The starting design is an 88-residue, four-helix minibinder, and its target is a putative licABCH operon regulator from Catenibacterium, possibly just one domain of it.

Target sequence: MVIELEEKFKLRKAEIFATIKKYVTEANMDISDTVIDNLSIHLALSITRELSGSYIEMSSSQIEQLKQANTYQISQLIIYDLSKKYDVKISEDDICYCAMYLSNMTLLDLDFFSECDIIDQETESITLEAVQEINNRLGLNLKKNDDFYQGLSMHFYPAIQRLKNDEQLHDNVLTDKIKTENETEYKCAMILNDVVKEHYHKSFNEDELAYIALHFGTALR

Starting binder: SFERKIRNLFKMVMRDSDDPDMMLMVGAIADFVFQKYPDDVEEGSKEVVELVEEYKRRRPNISDEKLAEVVDHAGAAFYQLIYIYKNS

Computed backbone of the complex, before any changes:
Amino acid sequence: MVIELEEKFKLRKAEIFATIKKYVTEANMDISDTVIDNLSIHLALSITRELSGSYIEMSSSQIEQLKQANTYQISQLIIYDLSKKYDVKISEDDICYCAMYLSNMTLLDLDFFSECDIIDQETESITLEAVQEINNRLGLNLKKNDDFYQGLSMHFYPAIQRLKNDEQLHDNVLTDKIKTENETEYKCAMILNDVVKEHYHKSFNEDELAYIALHFGTALR
Amino acid sequence: SFERKIRNLFKMVMRDSDDPDMMLMVGAIADFVFQKYPDDVEEGSKEVVELVEEYKRRRPNISDEKLAEVVDHAGAAFYQLIYIYKNS
Repeated sequence: MVIELEEKFKLRKAEIFATIKKYVTEANMDISDTVIDNLSIHLALSITRELSGSYIEMSSSQIEQLKQANTYQISQLIIYDLSKKYDVKISEDDICYCAMYLSNMTLLDLDFFSECDIIDQETESITLEAVQEINNRLGLNLKKNDDFYQGLSMHFYPAIQRLKNDEQLHDNVLTDKIKTENETEYKCAMILNDVVKEHYHKSFNEDELAYIALHFGTALR
Repeated sequence: SFERKIRNLFKMVMRDSDDPDMMLMVGAIADFVFQKYPDDVEEGSKEVVELVEEYKRRRPNISDEKLAEVVDHAGAAFYQLIYIYKNS
């Protein structure tokens, strides 16, 4: 099954690459083969999922910015051709993703407004307390920047809700690997768990801690 | 910053999922493998497959369609992290 999917993916990627290269060349656009390759990977994965919708939906603001990109019109042609070739439905998101890749942009180069930044003061306070305790106990100096605290807090908030409701996650396939390969990150999660226990008289299981530990990986390096 | 780009990517992945526990696991696989192999897409892809095989072993009644979904999403998330990393 997995090997068969890999072979099917490689063939589809090659076909999509050729299609993109054709349109780019005919439009006399100076777009590198690396960019075309990255786009072909994205589109091959999208088509493999049978495009029941975009994998990640763009915001209205992101869509409006990409519709003004120099690459938008050629992207319409490419996506239309691929939709006919593979008999899949297309969306504005598909065209906009194509335009983004051809412009050598990422989602983070676009203006992004998110309602997901709603984090209560309790979660922020406990996150700050946990980071301070981690630094004290491990002799670390985890960065005091908004991106790190926001990232950790955003994962931590839903984890706390699961803890309160006795709905903790299970069967994390990474847990044993994280405990052995990311020991410092897991220690950070265990110290955070001590702070959680003080506040809620409940503790995260190891599978939840493994998810939390990944957030410390980027902060530590 | 790269940390902000990663955070926003995961916010977008989780926002529209009808199976949030699966998508959390998919995102974690991608992030774990990316942290280990940020410059080696081929070796990273092999580890993604290995981790999805472990996911399958723990879920013996999983349908082929659901497993294919896990493979596709984990691969897509991994490639998107690589793409962001190369363009940061």

Every complex here is a computed model, and every binding outcome is a prediction drawn from such models, with nothing measured.

Binder helix 1 lies against target Asp147, Met154 and the loop around Leu108. Helices 2 and 3 meet the target surface around Val173, Leu174 and Lys177, with helix 2 also covering target Tyr211 and Leu214. Helix 4 reaches target Asn38, Leu45 and Arg49. Edits always name binder residues, and each design is compared with its parent, the best design so far.

## Design 1: V26L+H73F

Problem: Could V26L+H73F boost the binder's predicted affinity?

Solution: No, it likely reduces binding, so the parent stays. Binder position 26 in helix 2 has no steady target contact with either side chain. In helix 4, His73 rests against target Arg49 and Tyr55, and phenylalanine keeps neither contact. That loss may be the cause, though the two edits are not separated.

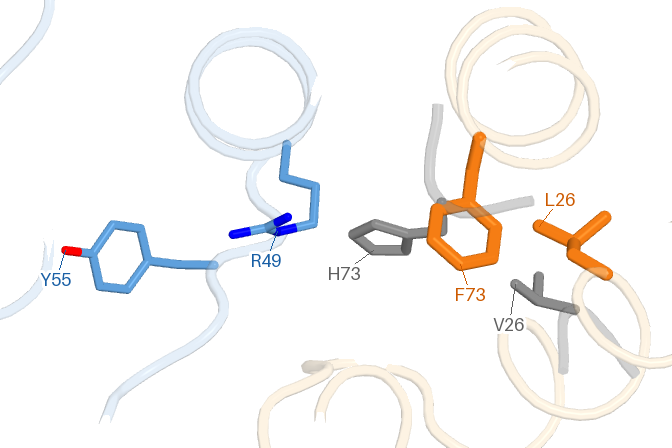
H73F and V26L with target Arg49 and Tyr55, showing old side chains in gray, new ones in orange and target residues in blue. Throughout, dashed lines are the polar contacts of just the one model drawn; some don't hold up in repeat predictions, and the text doesn't count them.

## Design 2: R15W+E53L

Problem: Does R15W+E53L make the modelled binder stickier?

Solution: No, it is predicted to be less sticky. Binder Arg15 in helix 1 only grazes target Glu57, whereas tryptophan lies against target Phe112 and Ser114. Position 53 in helix 3 has no steady partner either way. Binder Lys11 gains target Phe112 as binder Asn8 loses it, and the contacts do not clearly explain the decline.

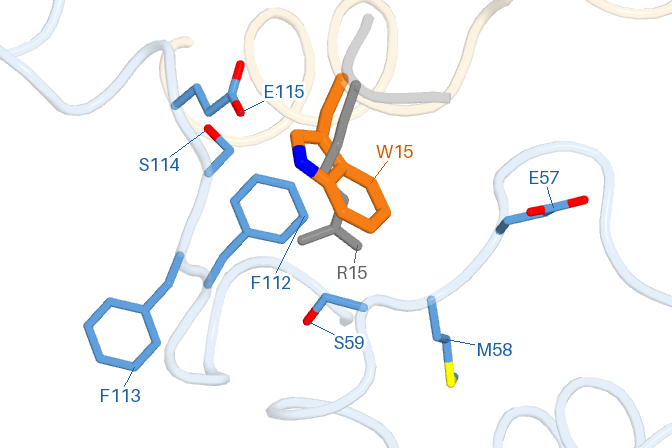
R15W beside target Glu57, Phe112 and Ser114.

## Design 3: L24M

Problem: Does L24M weaken or strengthen the predicted grip?

Solution: It weakens the predicted grip greatly. Binder Leu24 in helix 2 sits against target His155 and Tyr211. Methionine keeps target Tyr211 but trades His155 for Arg162 and Leu169. Both side chains are hydrophobic, so shape may matter here, with branched leucine fitting better than a longer, more flexible chain.

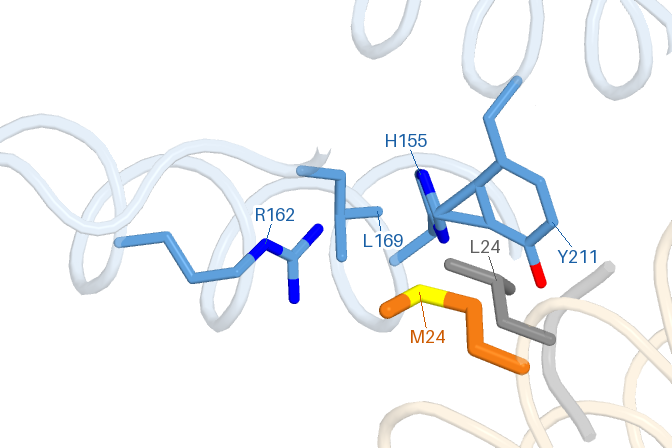
L24M among target His155, Arg162, Leu169 and Tyr211.

## Design 4: F32V

Problem: After F32V, is the binder expected to attach better?

Solution: No, it is expected to attach far less well. Binder Phe32 in helix 2 nestles among target Leu174, Lys177, Ile178 and Leu214. The variant cannot be placed reliably on the target, so its contacts are unknown. Valine is probably too short to fill this largely hydrophobic site, and it is also a poorer helix former.

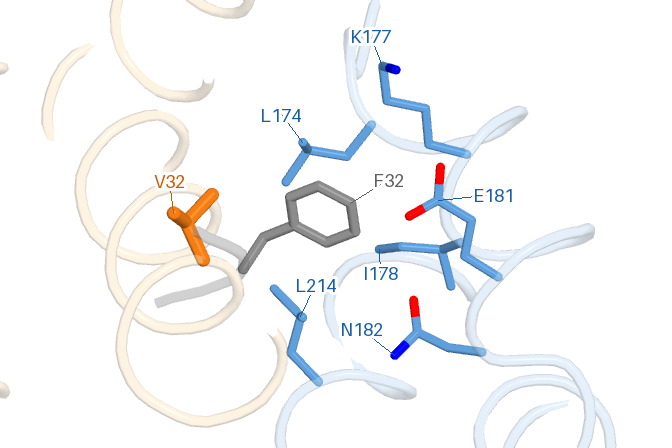
F32V laid onto the parent's pose, near target Leu174, Lys177, Ile178 and Leu214.

## Design 5: L24Y+H73R

Problem: Does L24Y+H73R leave predicted binding intact?

Solution: No, it severely impairs predicted binding, and no trustworthy pose emerges. Tyrosine may crowd the space that binder Leu24 occupies by target His155 and Tyr211. Arginine in place of binder His73 would bring a positive charge near target Arg49. Either could be responsible.

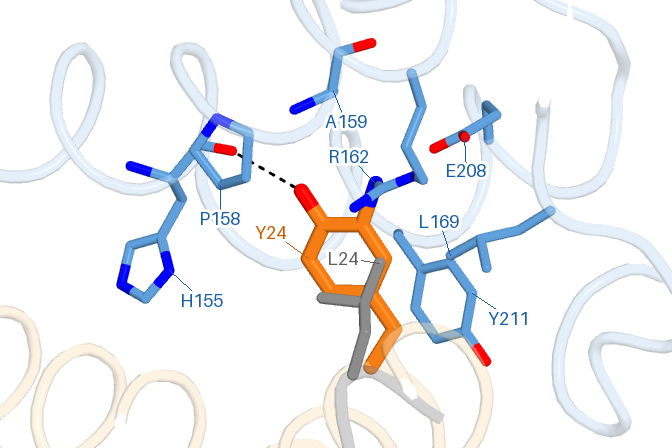
L24Y with target His155, Leu169 and Tyr211.

## Design 6: R7F+A28Q

Problem: Could R7F+A28Q raise the computed affinity?

Solution: No, it likely reduces binding sharply, and the binder's placement becomes uncertain. Binder Arg7 in helix 1 forms a salt bridge with target Asp147, which phenylalanine cannot do. Binder Ala28 in helix 2 lies against target Tyr211, where glutamine may lack room. We cannot divide the cost between them.

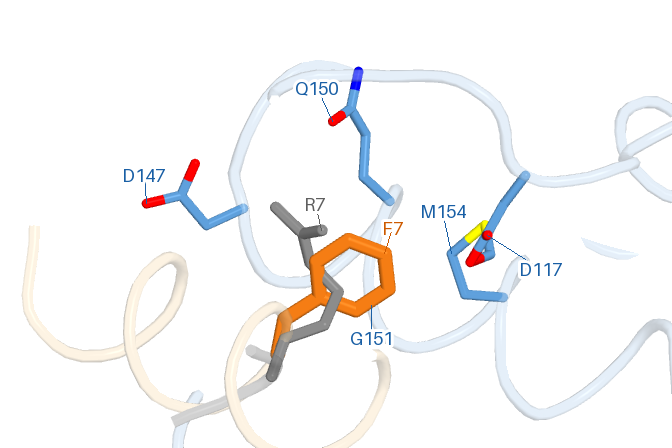
R7F near target Asp147, Gln150, Gly151 and Met154.

## Design 7: D16S+A68E

Problem: Does D16S+A68E make this binder stickier in the model?

Solution: Yes, it is predicted to be much stickier, and it becomes the parent. Binder Asp16 in helix 1 holds a negative charge close to target Glu57, also negative. Neutral serine instead hydrogen bonds to that residue's backbone. Position 68 in helix 4 has no steady contact before or after.

Elsewhere, binder Asn8 gains a hydrogen bond to the backbone of target Leu107, and binder Phe10 meets target Cys116 and Met154. Relief of repulsion is a plausible explanation, although neither edit is tested alone.

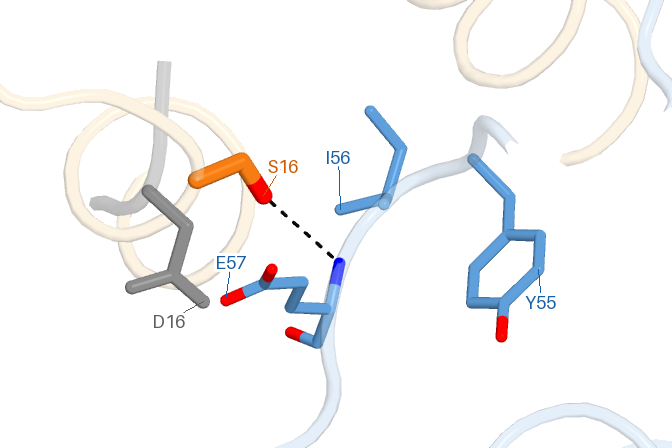
D16S beside target Tyr55, Ile56 and Glu57.

## Design 8: L9V

Problem: Does L9V loosen or tighten the modelled grip?

Solution: It loosens the modelled grip considerably. Binder Leu9 in helix 1 touches target Ile56, while the shorter valine finds no steady partner. The binder shifts, losing the bond from its Asn8 to target Leu107 and the salt bridge from its Lys11 to target Asp111. Leucine's reach may help seat the whole helix.

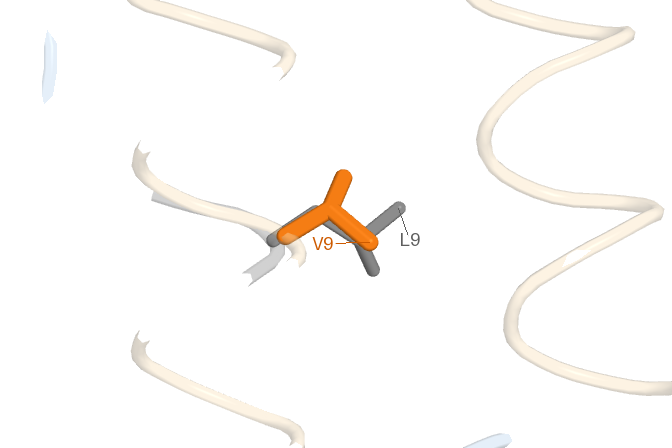
L9V with the parent laid onto the new pose and no target residue close enough to draw.

## Design 9: R4K+Y79L

Problem: With R4K+Y79L, does the modelled binder attach better than before?

Solution: No, it is predicted to attach much less well. Binder Arg4 in helix 1 pairs with target Asp111, and lysine loses that salt bridge despite keeping the charge. Binder Tyr79 in helix 4 hydrogen bonds to the backbone of target Asn38 and lies against Ile41, His42 and Leu45. Leucine keeps none of this. Both losses may contribute.

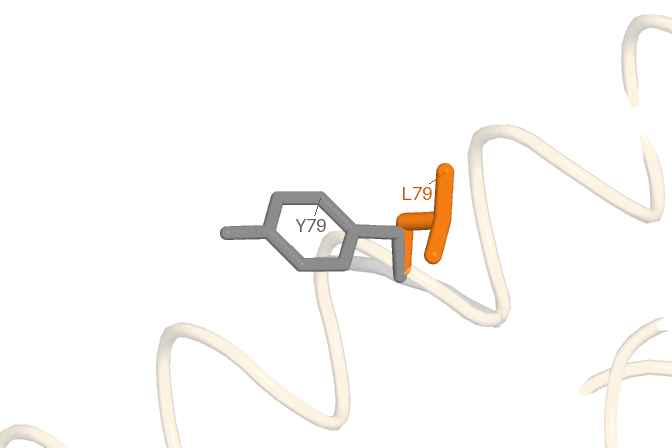
Y79L with the parent overlaid on the new pose and no target residue near enough to show.

## Design 10: F32H

Problem: Does F32H preserve computed binding?

Solution: No, predicted binding suffers badly. Histidine at binder position 32 still touches target Leu174 and Lys177 but loses Ile178 and Leu214. A smaller, more polar ring seems a poor match for those aliphatic side chains. Together with F32V, this suggests that the site needs hydrophobic bulk.

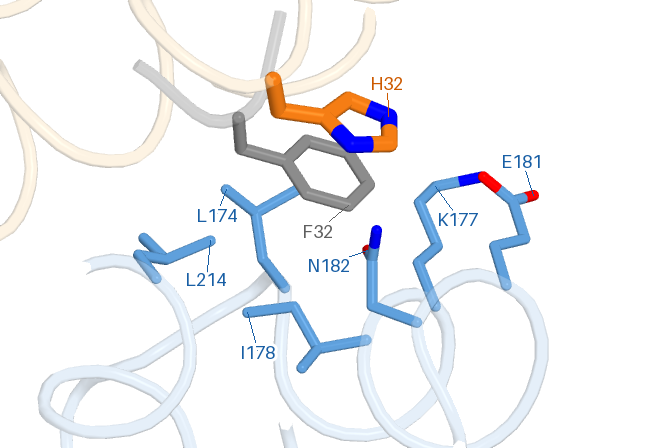
F32H among target Leu174, Lys177, Ile178 and Leu214.

## Design 11: K5F+N8E

Problem: Could K5F+N8E boost the expected affinity?

Solution: No, it likely reduces binding a great deal. In binder helix 1, position 5 touches target Leu108 with either side chain. Binder Asn8 bonds to the backbone of target Leu107 and touches Asp111, whereas glutamate turns to target Phe112 and Ser114. Binder Lys11 also loses its salt bridge to target Asp111, so a poorer fit along this loop may be to blame.

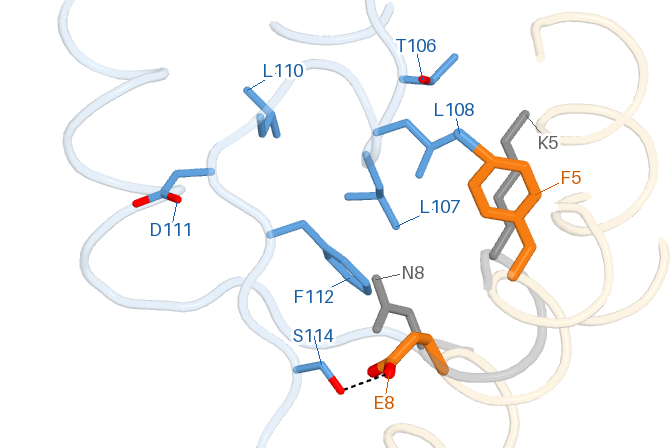
N8E and K5F along target Leu107, Leu108, Asp111, Phe112 and Ser114.

## Design 12: R7W+L24F

Problem: Is R7W+L24F predicted to make the binder stickier?

Solution: No, the prediction is far less sticky. Tryptophan at binder position 7 keeps target Met154, adds His155 and Pro158, and hydrogen bonds to Asp117, but gives up the salt bridge to target Asp147. Binder Phe24 keeps target Tyr211 and adds Leu169. The new contacts apparently fail to repay what is lost, though neither edit is isolated.

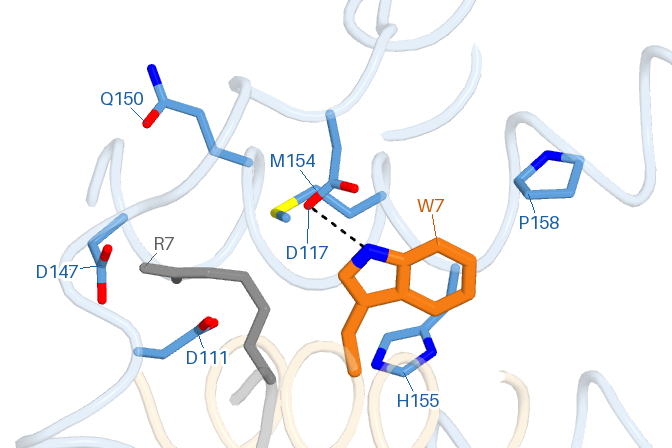
R7W with target Asp117, Asp147, Met154, His155 and Pro158.

## Design 13: R15I+K36R

Problem: Does R15I+K36R weaken or strengthen the computed hold on the target?

Solution: It weakens the computed hold greatly. In this parent, binder Arg15 bonds to the backbone of target Met58 and touches Ser59 and Phe112, while isoleucine has no steady contact. In helix 2, arginine at binder position 36 retains the salt bridge to target Glu181 but comes near positive Lys177. The pose shifts, and both lost contacts and repulsion could contribute.

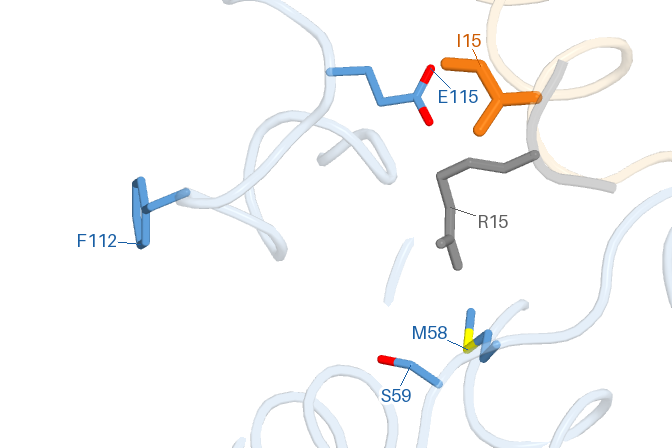
R15I near target Met58, Ser59, Phe112 and Glu115.

## Design 14: F2R+F34W

Problem: After F2R+F34W, should we expect better attachment?

Solution: No, we expect the binder to attach less well. Binder Phe2 in helix 1 leans on target Arg221, and binder Phe34 in helix 2 just brushes it. Neither replacement makes a steady contact. An aromatic face can sit favorably against arginine, whereas a second arginine may be repelled, but the tryptophan could also play a part.

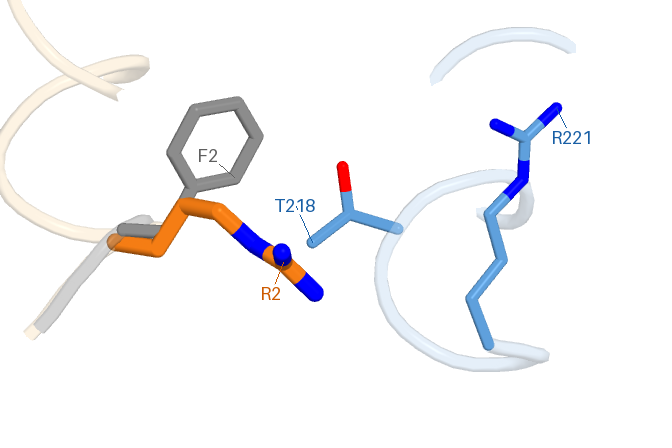
F2R beside target Thr218 and Arg221.

## Design 15: N8E

Problem: Does N8E alone leave modelled binding intact?

Solution: No, it impairs modelled binding. Binder Glu8 again trades the backbone bond to target Leu107 for contacts with Phe112 and Ser114, and here it lies near negative target Asp117. Glutamate lacks asparagine's side-chain hydrogen bond donor, and its charge probably suits this acidic loop poorly. The larger drop with K5F+N8E suggests that K5F adds a cost in that pairing.

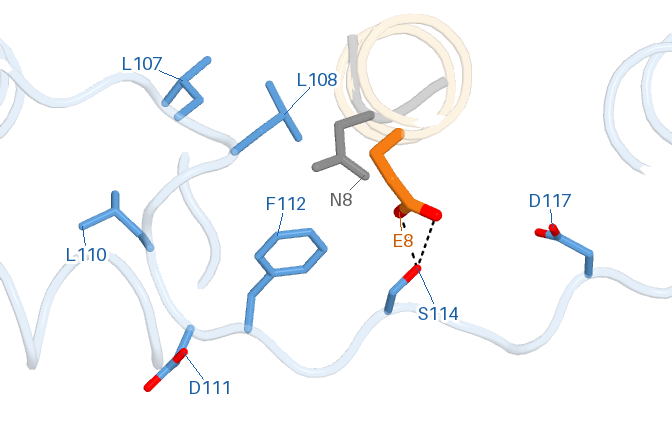
N8E with target Leu107, Phe112, Ser114 and Asp117.

## Design 16: N8A+Q35S

Problem: Could N8A+Q35S increase the predicted affinity?

Solution: No, it likely cuts binding steeply. Alanine at binder position 8 loses the backbone bond and only skims target Leu108. Binder Gln35 in helix 2 bonds to the backbone of target Leu214 and contacts Gly217 and Arg221, while serine scarcely reaches the last of these. Both replacements seem too short for the original contacts, and alanine has no polar group to offer.

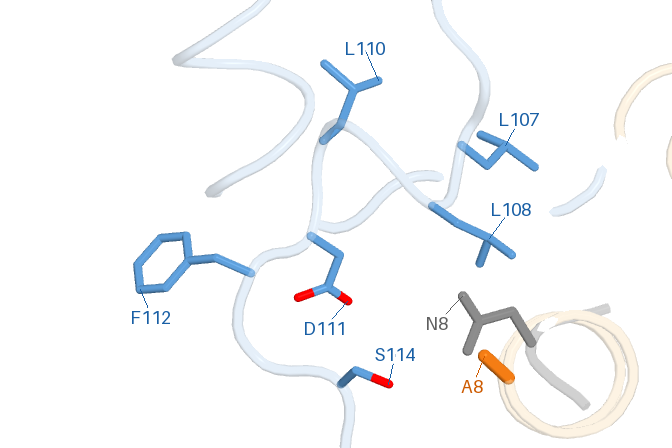
N8A beside target Leu107, Leu108 and Asp111.

## Design 17: G75F

Problem: Does G75F make for a stickier binder in the model?

Solution: Yes, it is predicted to be stickier, and it becomes the parent. Binder Gly75 in helix 4 has no steady contact, whereas phenylalanine lies against target Glu6 and Phe9. The ring probably fills unused space, and replacing glycine may also steady the helix.

The pose shifts too. Binder Lys5 gains a salt bridge to target Asp109, and binder Asn8 bonds to the backbone of target Leu108, while binder Leu9 leaves target Ile56. The benefit may therefore involve more than the ring's own contacts.

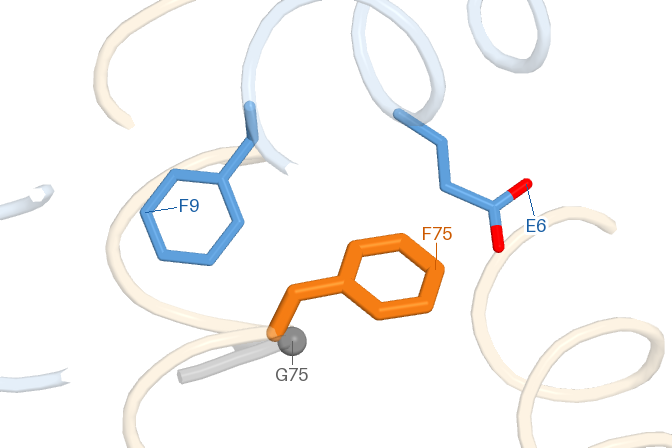
G75F with target Glu6 and Phe9, the parent laid onto the new pose.

## Design 18: R7P+S45H

Problem: Does R7P+S45H slacken or firm up the predicted grip?

Solution: It slackens the predicted grip. Proline at binder position 7 loses the salt bridge to target Asp147 and the contact with Met154, and it may distort helix 1. In helix 3, binder Ser45 hardly reaches target Glu6, while histidine rests against it and forms a hydrogen bond. That gain seems too small to offset the losses.

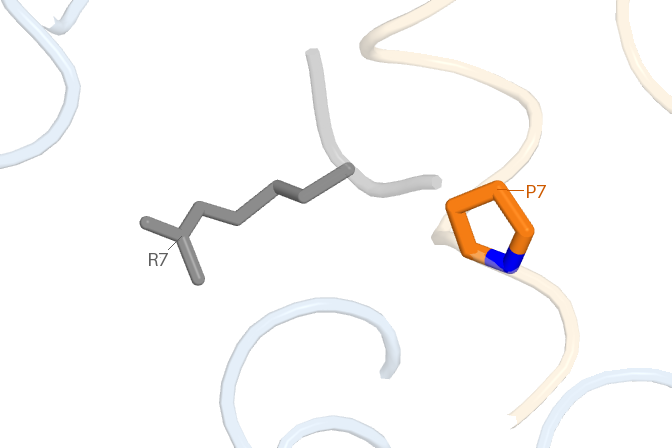
R7P with the parent superposed on the new pose and no target residue within drawing range.

## What the predictions favor

The best design overall is design 17, which carries D16S+A68E+G75F and is predicted to bind far better than the start, with a confidently modelled interface.

Final binder: SFERKIRNLFKMVMRSSDDPDMMLMVGAIADFVFQKYPDDVEEGSKEVVELVEEYKRRRPNISDEKLEEVVDHAFAAFYQLIYIYKNS

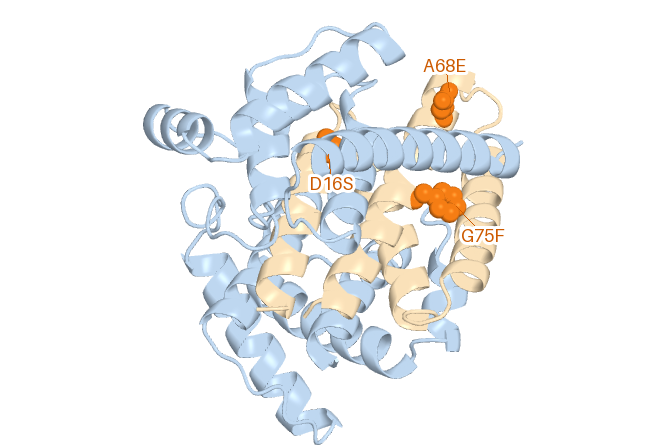
The whole final complex, with the target pale blue, the binder pale orange and the side chains from D16S+A68E+G75F as orange spheres.

Along binder helix 1, the predictions favor polar side chains matched to an acidic surface. Arg7 pairs with target Asp147, Arg4 with target Asp111 and Lys5 with target Asp109, while binder Asn8 and Arg15 bond to target backbone. Neutral serine appears preferable to aspartate at position 16. Single edits support asparagine over glutamate at 8 and leucine over valine at 9, while the other preferences rest on paired edits.

On helix 2, they favor hydrophobic side chains of a particular shape: Leu24 against target Tyr211, and Phe32 among target Leu174, Ile178 and Leu214. Binder Gln35 and Lys36 add polar links beside this patch.

On helix 4, they favor phenylalanine at 75 against target Phe9, with binder Tyr79 retained nearby. Binder Glu68, at first without a partner, forms a salt bridge with target Lys8 in the final model.

The predictions argue against placing like charges together, shrinking well-seated hydrophobic side chains, and trading salt bridges or backbone hydrogen bonds for bulk. Even swaps as mild as L24M and L9V carry large predicted costs on this target.